The starting design is a 113-residue nanobody that finds no well-defined resting place on its target, BrxF, a P-loop-containing protein of the BREX-3 system from Bacillota. Every structure and binding effect described here is a computed prediction, not a laboratory measurement.

The target sequence: MGTVIKRRDFTAVVRQARQGVFVLAQKLTVPIDAPAVNVGMLLGEAALTAKSRNAPIDIAHTLDTILGQESHDIILENTDILFSPEYGLDVIKMLLQIGRNQRFYLMWPGEITGDKLTYSEPDRFDYKEYNIKDYVDTYVVLR

The starting nanobody: QVQLVESGGGLVQPGRSLRLSCAASGYTGRLAYAAWYRQAPGKQRELVASIFDDGMAYYADSVKGRFTISRDNGKNTVYLQMNSLKPEDTAVYYCNVNGLNYWGQGTQVTVSS

The predicted pose of the binder on its target:
Amino acid sequence: MGTVIKRRDFTAVVRQARQGVFVLAQKLTVPIDAPAVNVGMLLGEAALTAKSRNAPIDIAHTLDTILGQESHDIILENTDILFSPEYGLDVIKMLLQIGRNQRFYLMWPGEITGDKLTYSEPDRFDYKEYNIKDYVDTYVVLR
Amino acid sequence: QVQLVESGGGLVQPGRSLRLSCAASGYTGRLAYAAWYRQAPGKQRELVASIFDDGMAYYADSVKGRFTISRDNGKNTVYLQMNSLKPEDTAVYYCNVNGLNYWGQGTQVTVSS
């Protein structure tokens, strides 16, 4: 299922993966030559656009529309908005569904401990945990 | 390599019009989302207008009714028609496409009597 990989193995694993979500610590440097999408900026603007039509924002549809136009490899930055409790998203599941033939490099906004990913703090309303073993085609990249 | 080239700015008197253009060269994807931002000296870059490929558009309150965003999907080009220009519209205008973290040099719009 989901796998923890070392930074030194990153390139080899990526070359063999036809699709996937690669979860990266914010400051981890790996060799990625791909366009970067500022997710927070995009979705903030999409929300304003939806408001002007008096309609709710559909996060998954908006990202599917935009990211489906991009290259096979895409860096996702500024992703905190995806974890807002009001959207009720399983972020990793959503990204796997959108990127059936793409590799997403997700700059993780929280903590990474082995195969466990956390967002926010346990006593906060927006706290979230992910166990990558619950997901196919998901890779956590450690030092 | 994607490059965004903004053009059409200039010095105009209040009440006049300008039409800005943005060309996304080297970009092979479709323009599903496009936006115009502006930045006045000493201020943060602010969203002016945006548009999705279904024609759904947003306008900041300060420009609503005066500015119109549009796009030409066949040419990967985004436009901003700016009517009834005011001194407060003076800024460098930047476009963005698909939320990509690429920014051009922008085009200067100066509205002064």

Residues are numbered sequentially along each chain, not by an antibody scheme. Each variant is made from the best design so far, called the parent, and compared with it.

Problem: What does G99D do in the binder's CDR3 loop? With the parent's pose unsettled, Gly99 has no reliable partners.

Solution: Predicted affinity decreases, and the pose stays uncertain. Aspartate adds charge and restricts a flexible backbone, and either could be the cost.

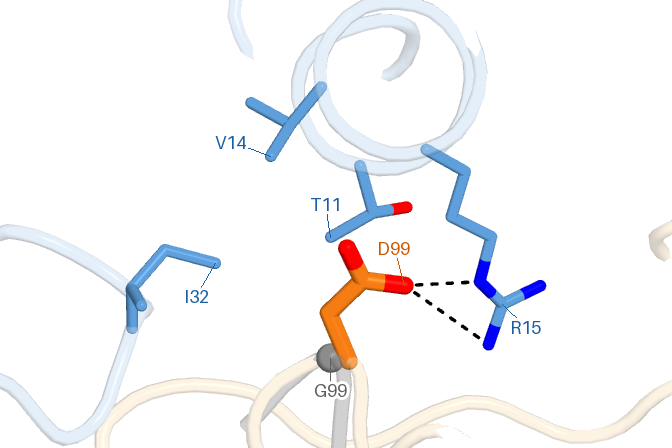
G99D with the old binder laid onto the new pose, showing the old residue in gray, the new in orange, and target Thr11, Val14, Arg15 and Ile32 in blue. Here and below, any dashes link polar atoms that lie close in one sampled model; the discussion ignores those that don't recur across predictions.

Problem: How does G29Y fare, placing an aromatic ring in CDR1 where glycine has no established contacts?

Solution: Predicted affinity is about the same, so the parent stays. The ring offers more surface, but the nanobody still has no definite placement.

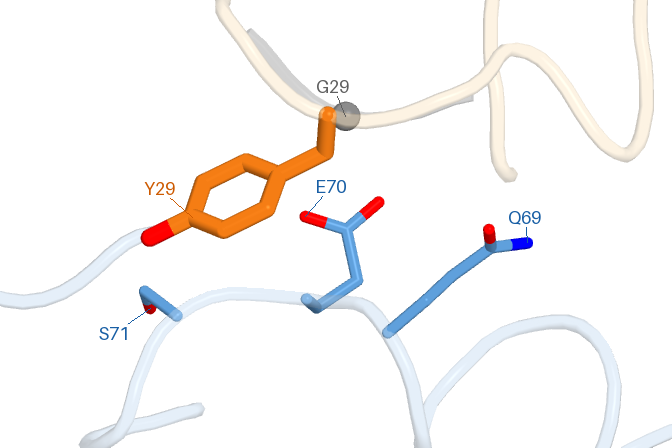
G29Y is shown with target Gln69, Glu70 and Ser71.

Problem: What happens when G99P swaps the flexible CDR3 glycine for a rigid proline?

Solution: The predicted effect is negative, with the pose unresolved. Proline limits the loop's shapes and removes a backbone NH that could donate a hydrogen bond, and either change might matter.

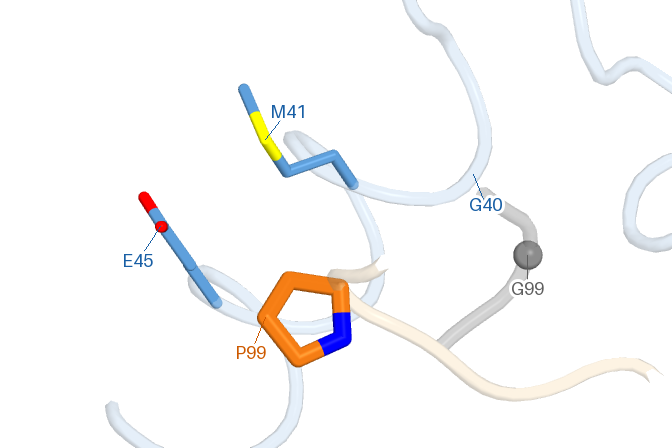
G99P appears with target Gly40, Met41 and Glu45, the old binder laid onto the new pose.

Problem: And proline in CDR1, through R30P? The binder's Arg30 has no dependable partner to point to.

Solution: Predicted affinity is lower. Without a trustworthy pose, contacts cannot say whether the lost side chain or the stiffer backbone is responsible.

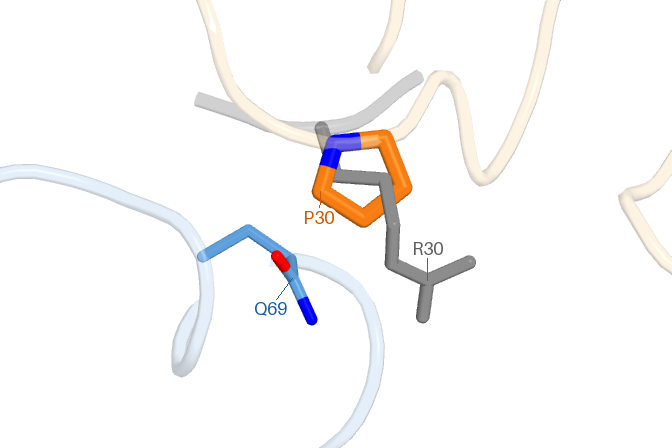
R30P is shown with target Gln69.

Problem: What comes of pairing Y58F in CDR2 with G99A in CDR3? One removes a hydroxyl and the other adds a methyl, both at positions whose contacts are unknown.

Solution: The predicted effect is roughly neutral, the pose remains uncertain, and neither substitution is kept. Both modest changes may be tolerated, though their effects could also cancel.

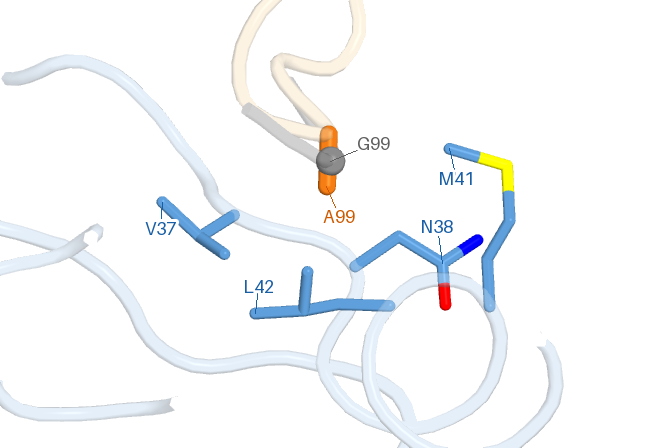
The G99A substitution is shown with target Val37, Asn38, Met41 and Leu42.

Problem: How does G99E, which gives the same CDR3 glycine a long acidic side chain, compare with the parent?

Solution: It lowers predicted affinity and yields no clear pose. With aspartate, proline and glutamate all unfavorable, this position seems to prefer something tiny and uncharged with a free backbone NH.

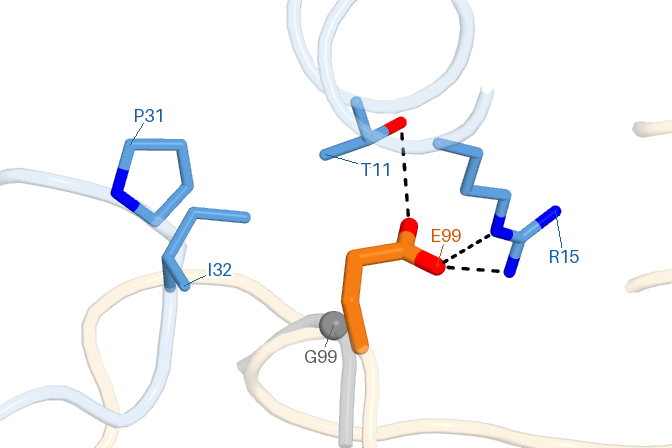
G99E appears with target Thr11, Arg15, Pro31 and Ile32, the old binder laid onto the new pose.

Problem: What does Y58Q do, trading the CDR2 tyrosine, still without assigned partners, for a flexible amide?

Solution: Predicted affinity decreases, and placement remains doubtful. Since phenylalanine appears tolerated in the earlier pair, the aromatic ring may be the useful part.

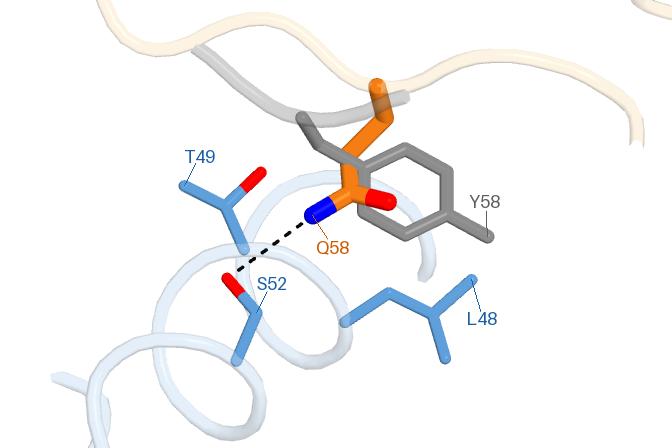
Y58Q is shown with target Leu48, Thr49 and Ser52.

Problem: What about N101Y, which puts a large ring in CDR3 in place of an asparagine with no defined contacts?

Solution: The predicted effect is negative. Tyrosine may be too bulky here, although there is no reliable pose to confirm that. The starting design is still the parent.

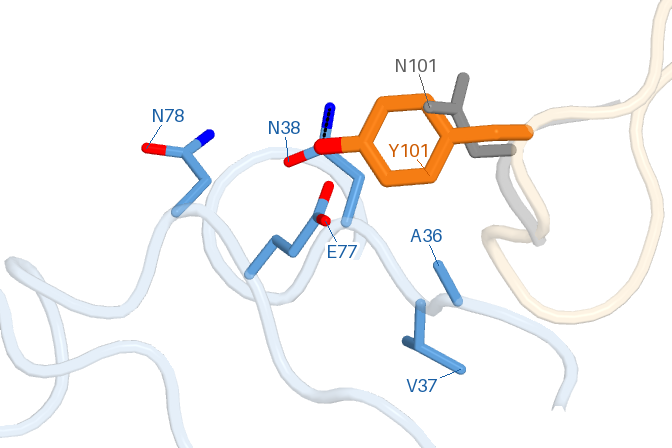
N101Y is shown with target Ala36, Val37, Asn38 and Glu77.

Problem: How does M56S fare? It replaces a long, greasy CDR2 methionine, whose contacts are likewise undefined, with a small polar serine.

Solution: Predicted affinity increases, and this variant becomes the parent. The nanobody now takes a well-defined pose, with Ser56 resting against target Arg53. A small polar residue plausibly suits that charged neighbor better than methionine does.

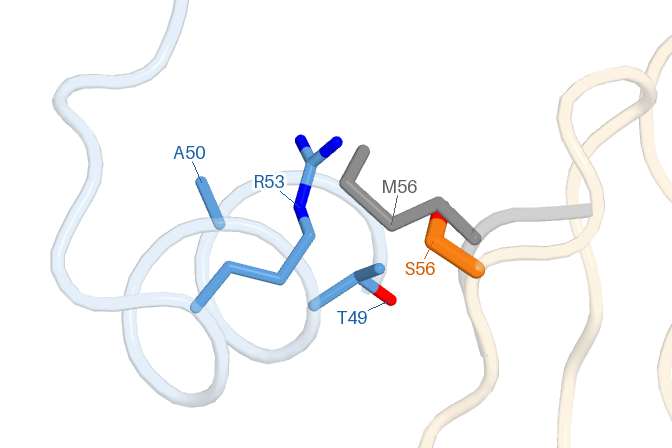
M56S is shown with target Thr49, Ala50 and Arg53.

Problem: The binder's Ala32, in CDR1, lies against Ile66 on a target helix. What does A32M do with a longer hydrophobic side chain?

Solution: Predicted affinity is lower, and the pose becomes uncertain again. Methionine matches isoleucine chemically, so lack of room is the likelier trouble. Alanine stays.

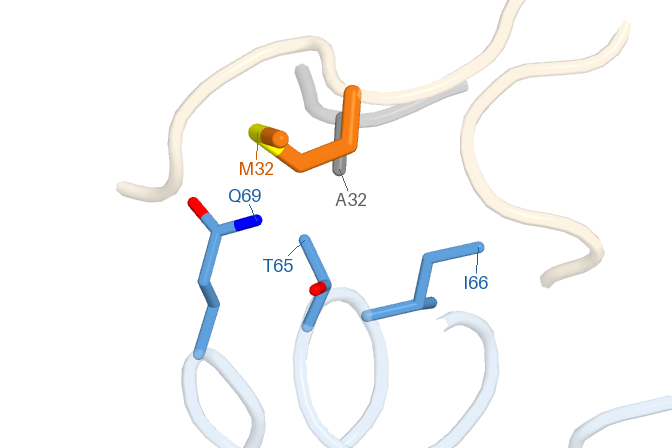
A32M is shown with target Thr65, Ile66 and Gln69.

Problem: Ser50 in the binder's CDR2 only grazes target Thr49. What follows when S50K makes it long and positively charged?

Solution: The predicted effect is strongly negative, and the defined pose is lost. A light contact need not mean spare space: lysine probably cannot fit here, or must bury its charge to do so. Serine is retained.

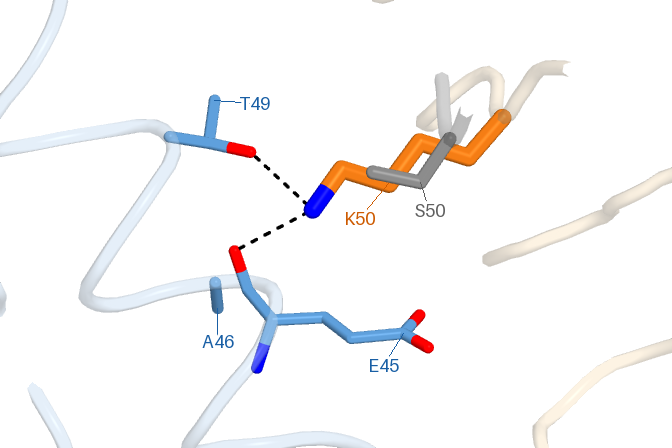
S50K is shown with target Glu45, Ala46 and Thr49.

Problem: In the current parent, CDR3's Asn101 sits against target Ala36, and their backbones share a hydrogen bond. What does N101S change?

Solution: Predicted affinity is higher, and N101S joins M56S in the parent. Ser101 preserves the Ala36 contacts and adds hydrogen bonds to target Glu77 and the backbone of target Asn38. Its short hydroxyl seems to fit closely against these strand residues, which would also explain tyrosine's poor showing.

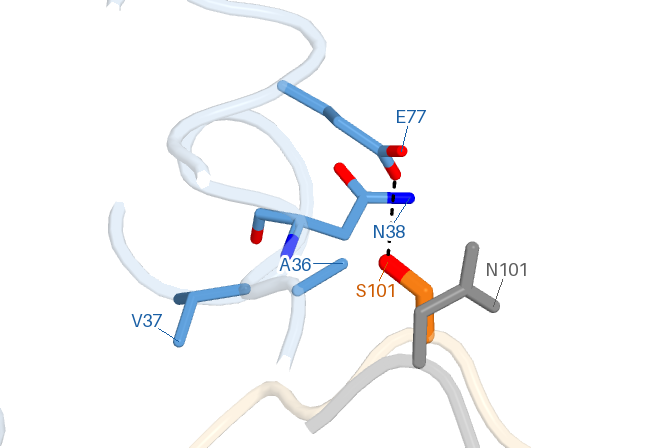
N101S is shown with target Ala36, Val37, Asn38 and Glu77.

Problem: What do F52L and A57T do together in CDR2? The binder's Phe52 presses on target Ala46 and Thr49, while its Ala57 just brushes target Thr49 and Ser52.

Solution: The predicted effect is positive, and both are carried forward. Leu52 and Thr57 keep the same partners, so the local contacts do not explain the gain. Elsewhere, binder Asp53 now meets target Thr65, binder Ala32 leaves target Ile66, and binder Asn98 loses a hydrogen bond to target Glu70. The nanobody may be settling a little differently, but neither substitution can be credited alone.

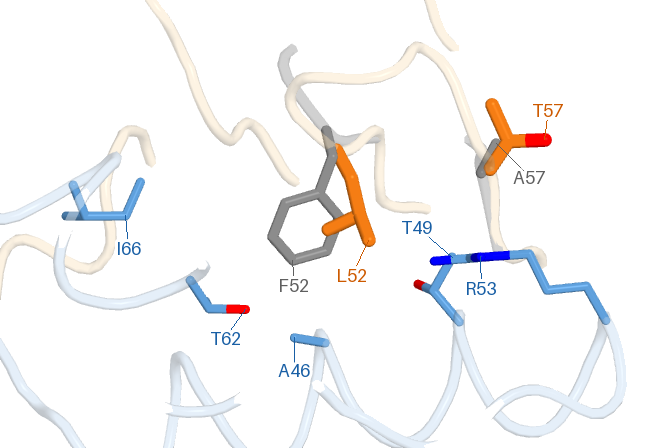
F52L and A57T are shown with target Ala46, Thr49, Arg53, Thr62 and Ile66.

Problem: Gly29 in CDR1 makes no consistent contact with the target. How does G29R affect the design?

Solution: Predicted affinity increases, and the parent takes on Arg29. The arginine lies along target Gln69 and Glu70 and hydrogen-bonds to the Gln69 backbone. Its reach and its positive charge near a glutamate may offer what tyrosine does not, although G29Y was tested in an earlier parent.

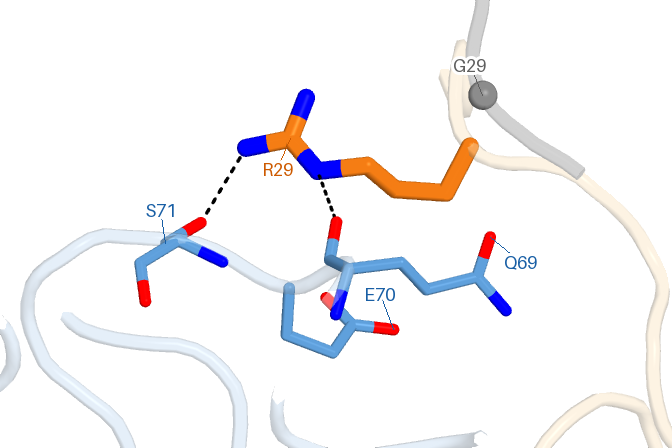
G29R is shown with target Gln69, Glu70 and Ser71.

Problem: CDR3's Asn98 leans on target Ile66. What happens when N98S shortens it?

Solution: Predicted affinity decreases sharply, so asparagine stays. Ser98 only skims target Val37, Leu42, Ile66 and Glu70. Binder Tyr33 also shifts its packing and hydrogen bond from target Thr62 to Glu45, and binder Asn96 loses contact with target Met41. Asparagine appears to fill a space that keeps its neighbors in position.

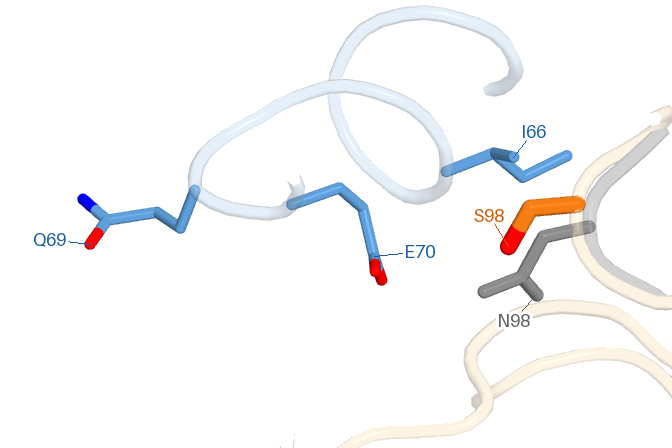
N98S is shown with target Ile66, Gln69 and Glu70.

Problem: The binder's Ser101 pairs with target Ala36 and hydrogen-bonds to target Glu77 and the Asn38 backbone. What does S101D do at this CDR3 position?

Solution: Predicted affinity is far lower, the pose is no longer reliable, and the substitution is dropped. Aspartate's side chain cannot donate a hydrogen bond as serine's can, and its negative charge probably repels Glu77.

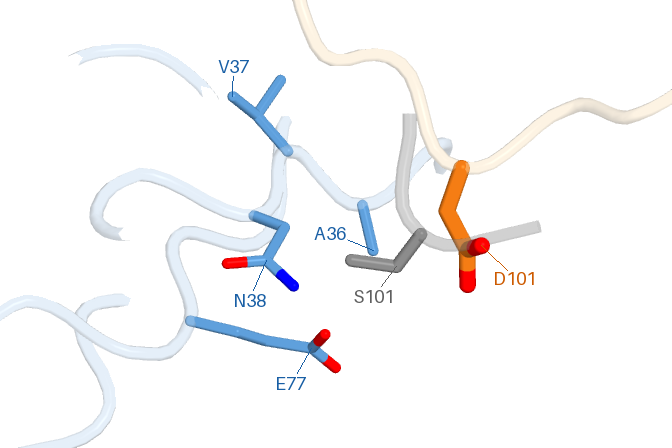
S101D is shown with target Ala36, Val37, Asn38 and Glu77.

The best design overall carries G29R, F52L, M56S, A57T and N101S. Its predicted affinity is far higher than the starting design's, and its interface is modelled with confidence.

The final sequence: QVQLVESGGGLVQPGRSLRLSCAASGYTRRLAYAAWYRQAPGKQRELVASILDDGSTYYADSVKGRFTISRDNGKNTVYLQMNSLKPEDTAVYYCNVNGLSYWGQGTQVTVSS

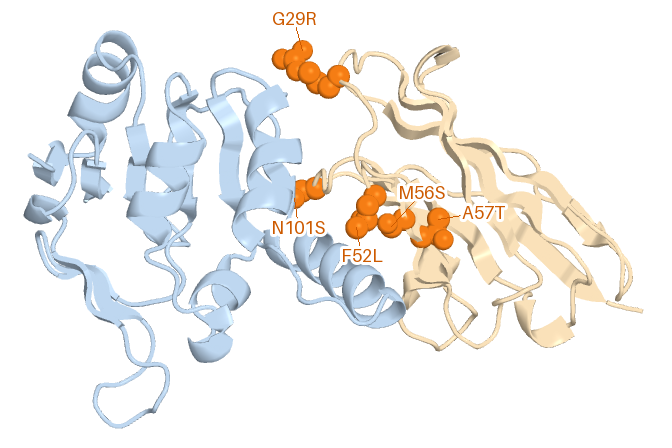
The whole final complex has the target in pale blue and the binder in pale orange, with side chains that differ from the start as orange spheres.

The predictions favor a binder that covers BrxF's helices while pairing CDR3 with a neighboring strand. Binder Gly99 and Ser101 make backbone hydrogen bonds to target Asn38 and Ala36, respectively. Position 99 is best kept tiny, and position 101 suits a small, neutral donor that can reach target Glu77. Nearby, position 98 favors asparagine over the shorter serine against target Ile66.

On the helices, binder Tyr33 spans target Leu42, Thr62, Thr65 and Ile66. Binder Tyr37, Asn96 and Trp103 cover target Met41, while binder Ala35, Tyr37 and Leu47 meet target Glu45. These positions are never varied, so their importance is inferred from the structure alone.

In CDR2, the predictions favor small polar serines at 50 and 56, which in the final design hydrogen-bond to target Thr49 and Arg53, with binder Asp54 adding a salt bridge to that arginine. Leucine at 52, tested only alongside Thr57, and an aromatic ring at 58 supply packing around target Thr49. In CDR1, a long, positive arginine at 29 reaches target Gln69 and Glu70, and binder Tyr27 also hydrogen-bonds to Glu70.

The predictions argue against proline at binder positions 30 and 99, acidic residues at 99 and 101, glutamine at 58 and serine at 98. They also discourage methionine at 32, lysine at 50 and tyrosine at 101, where this target appears to prefer small side chains.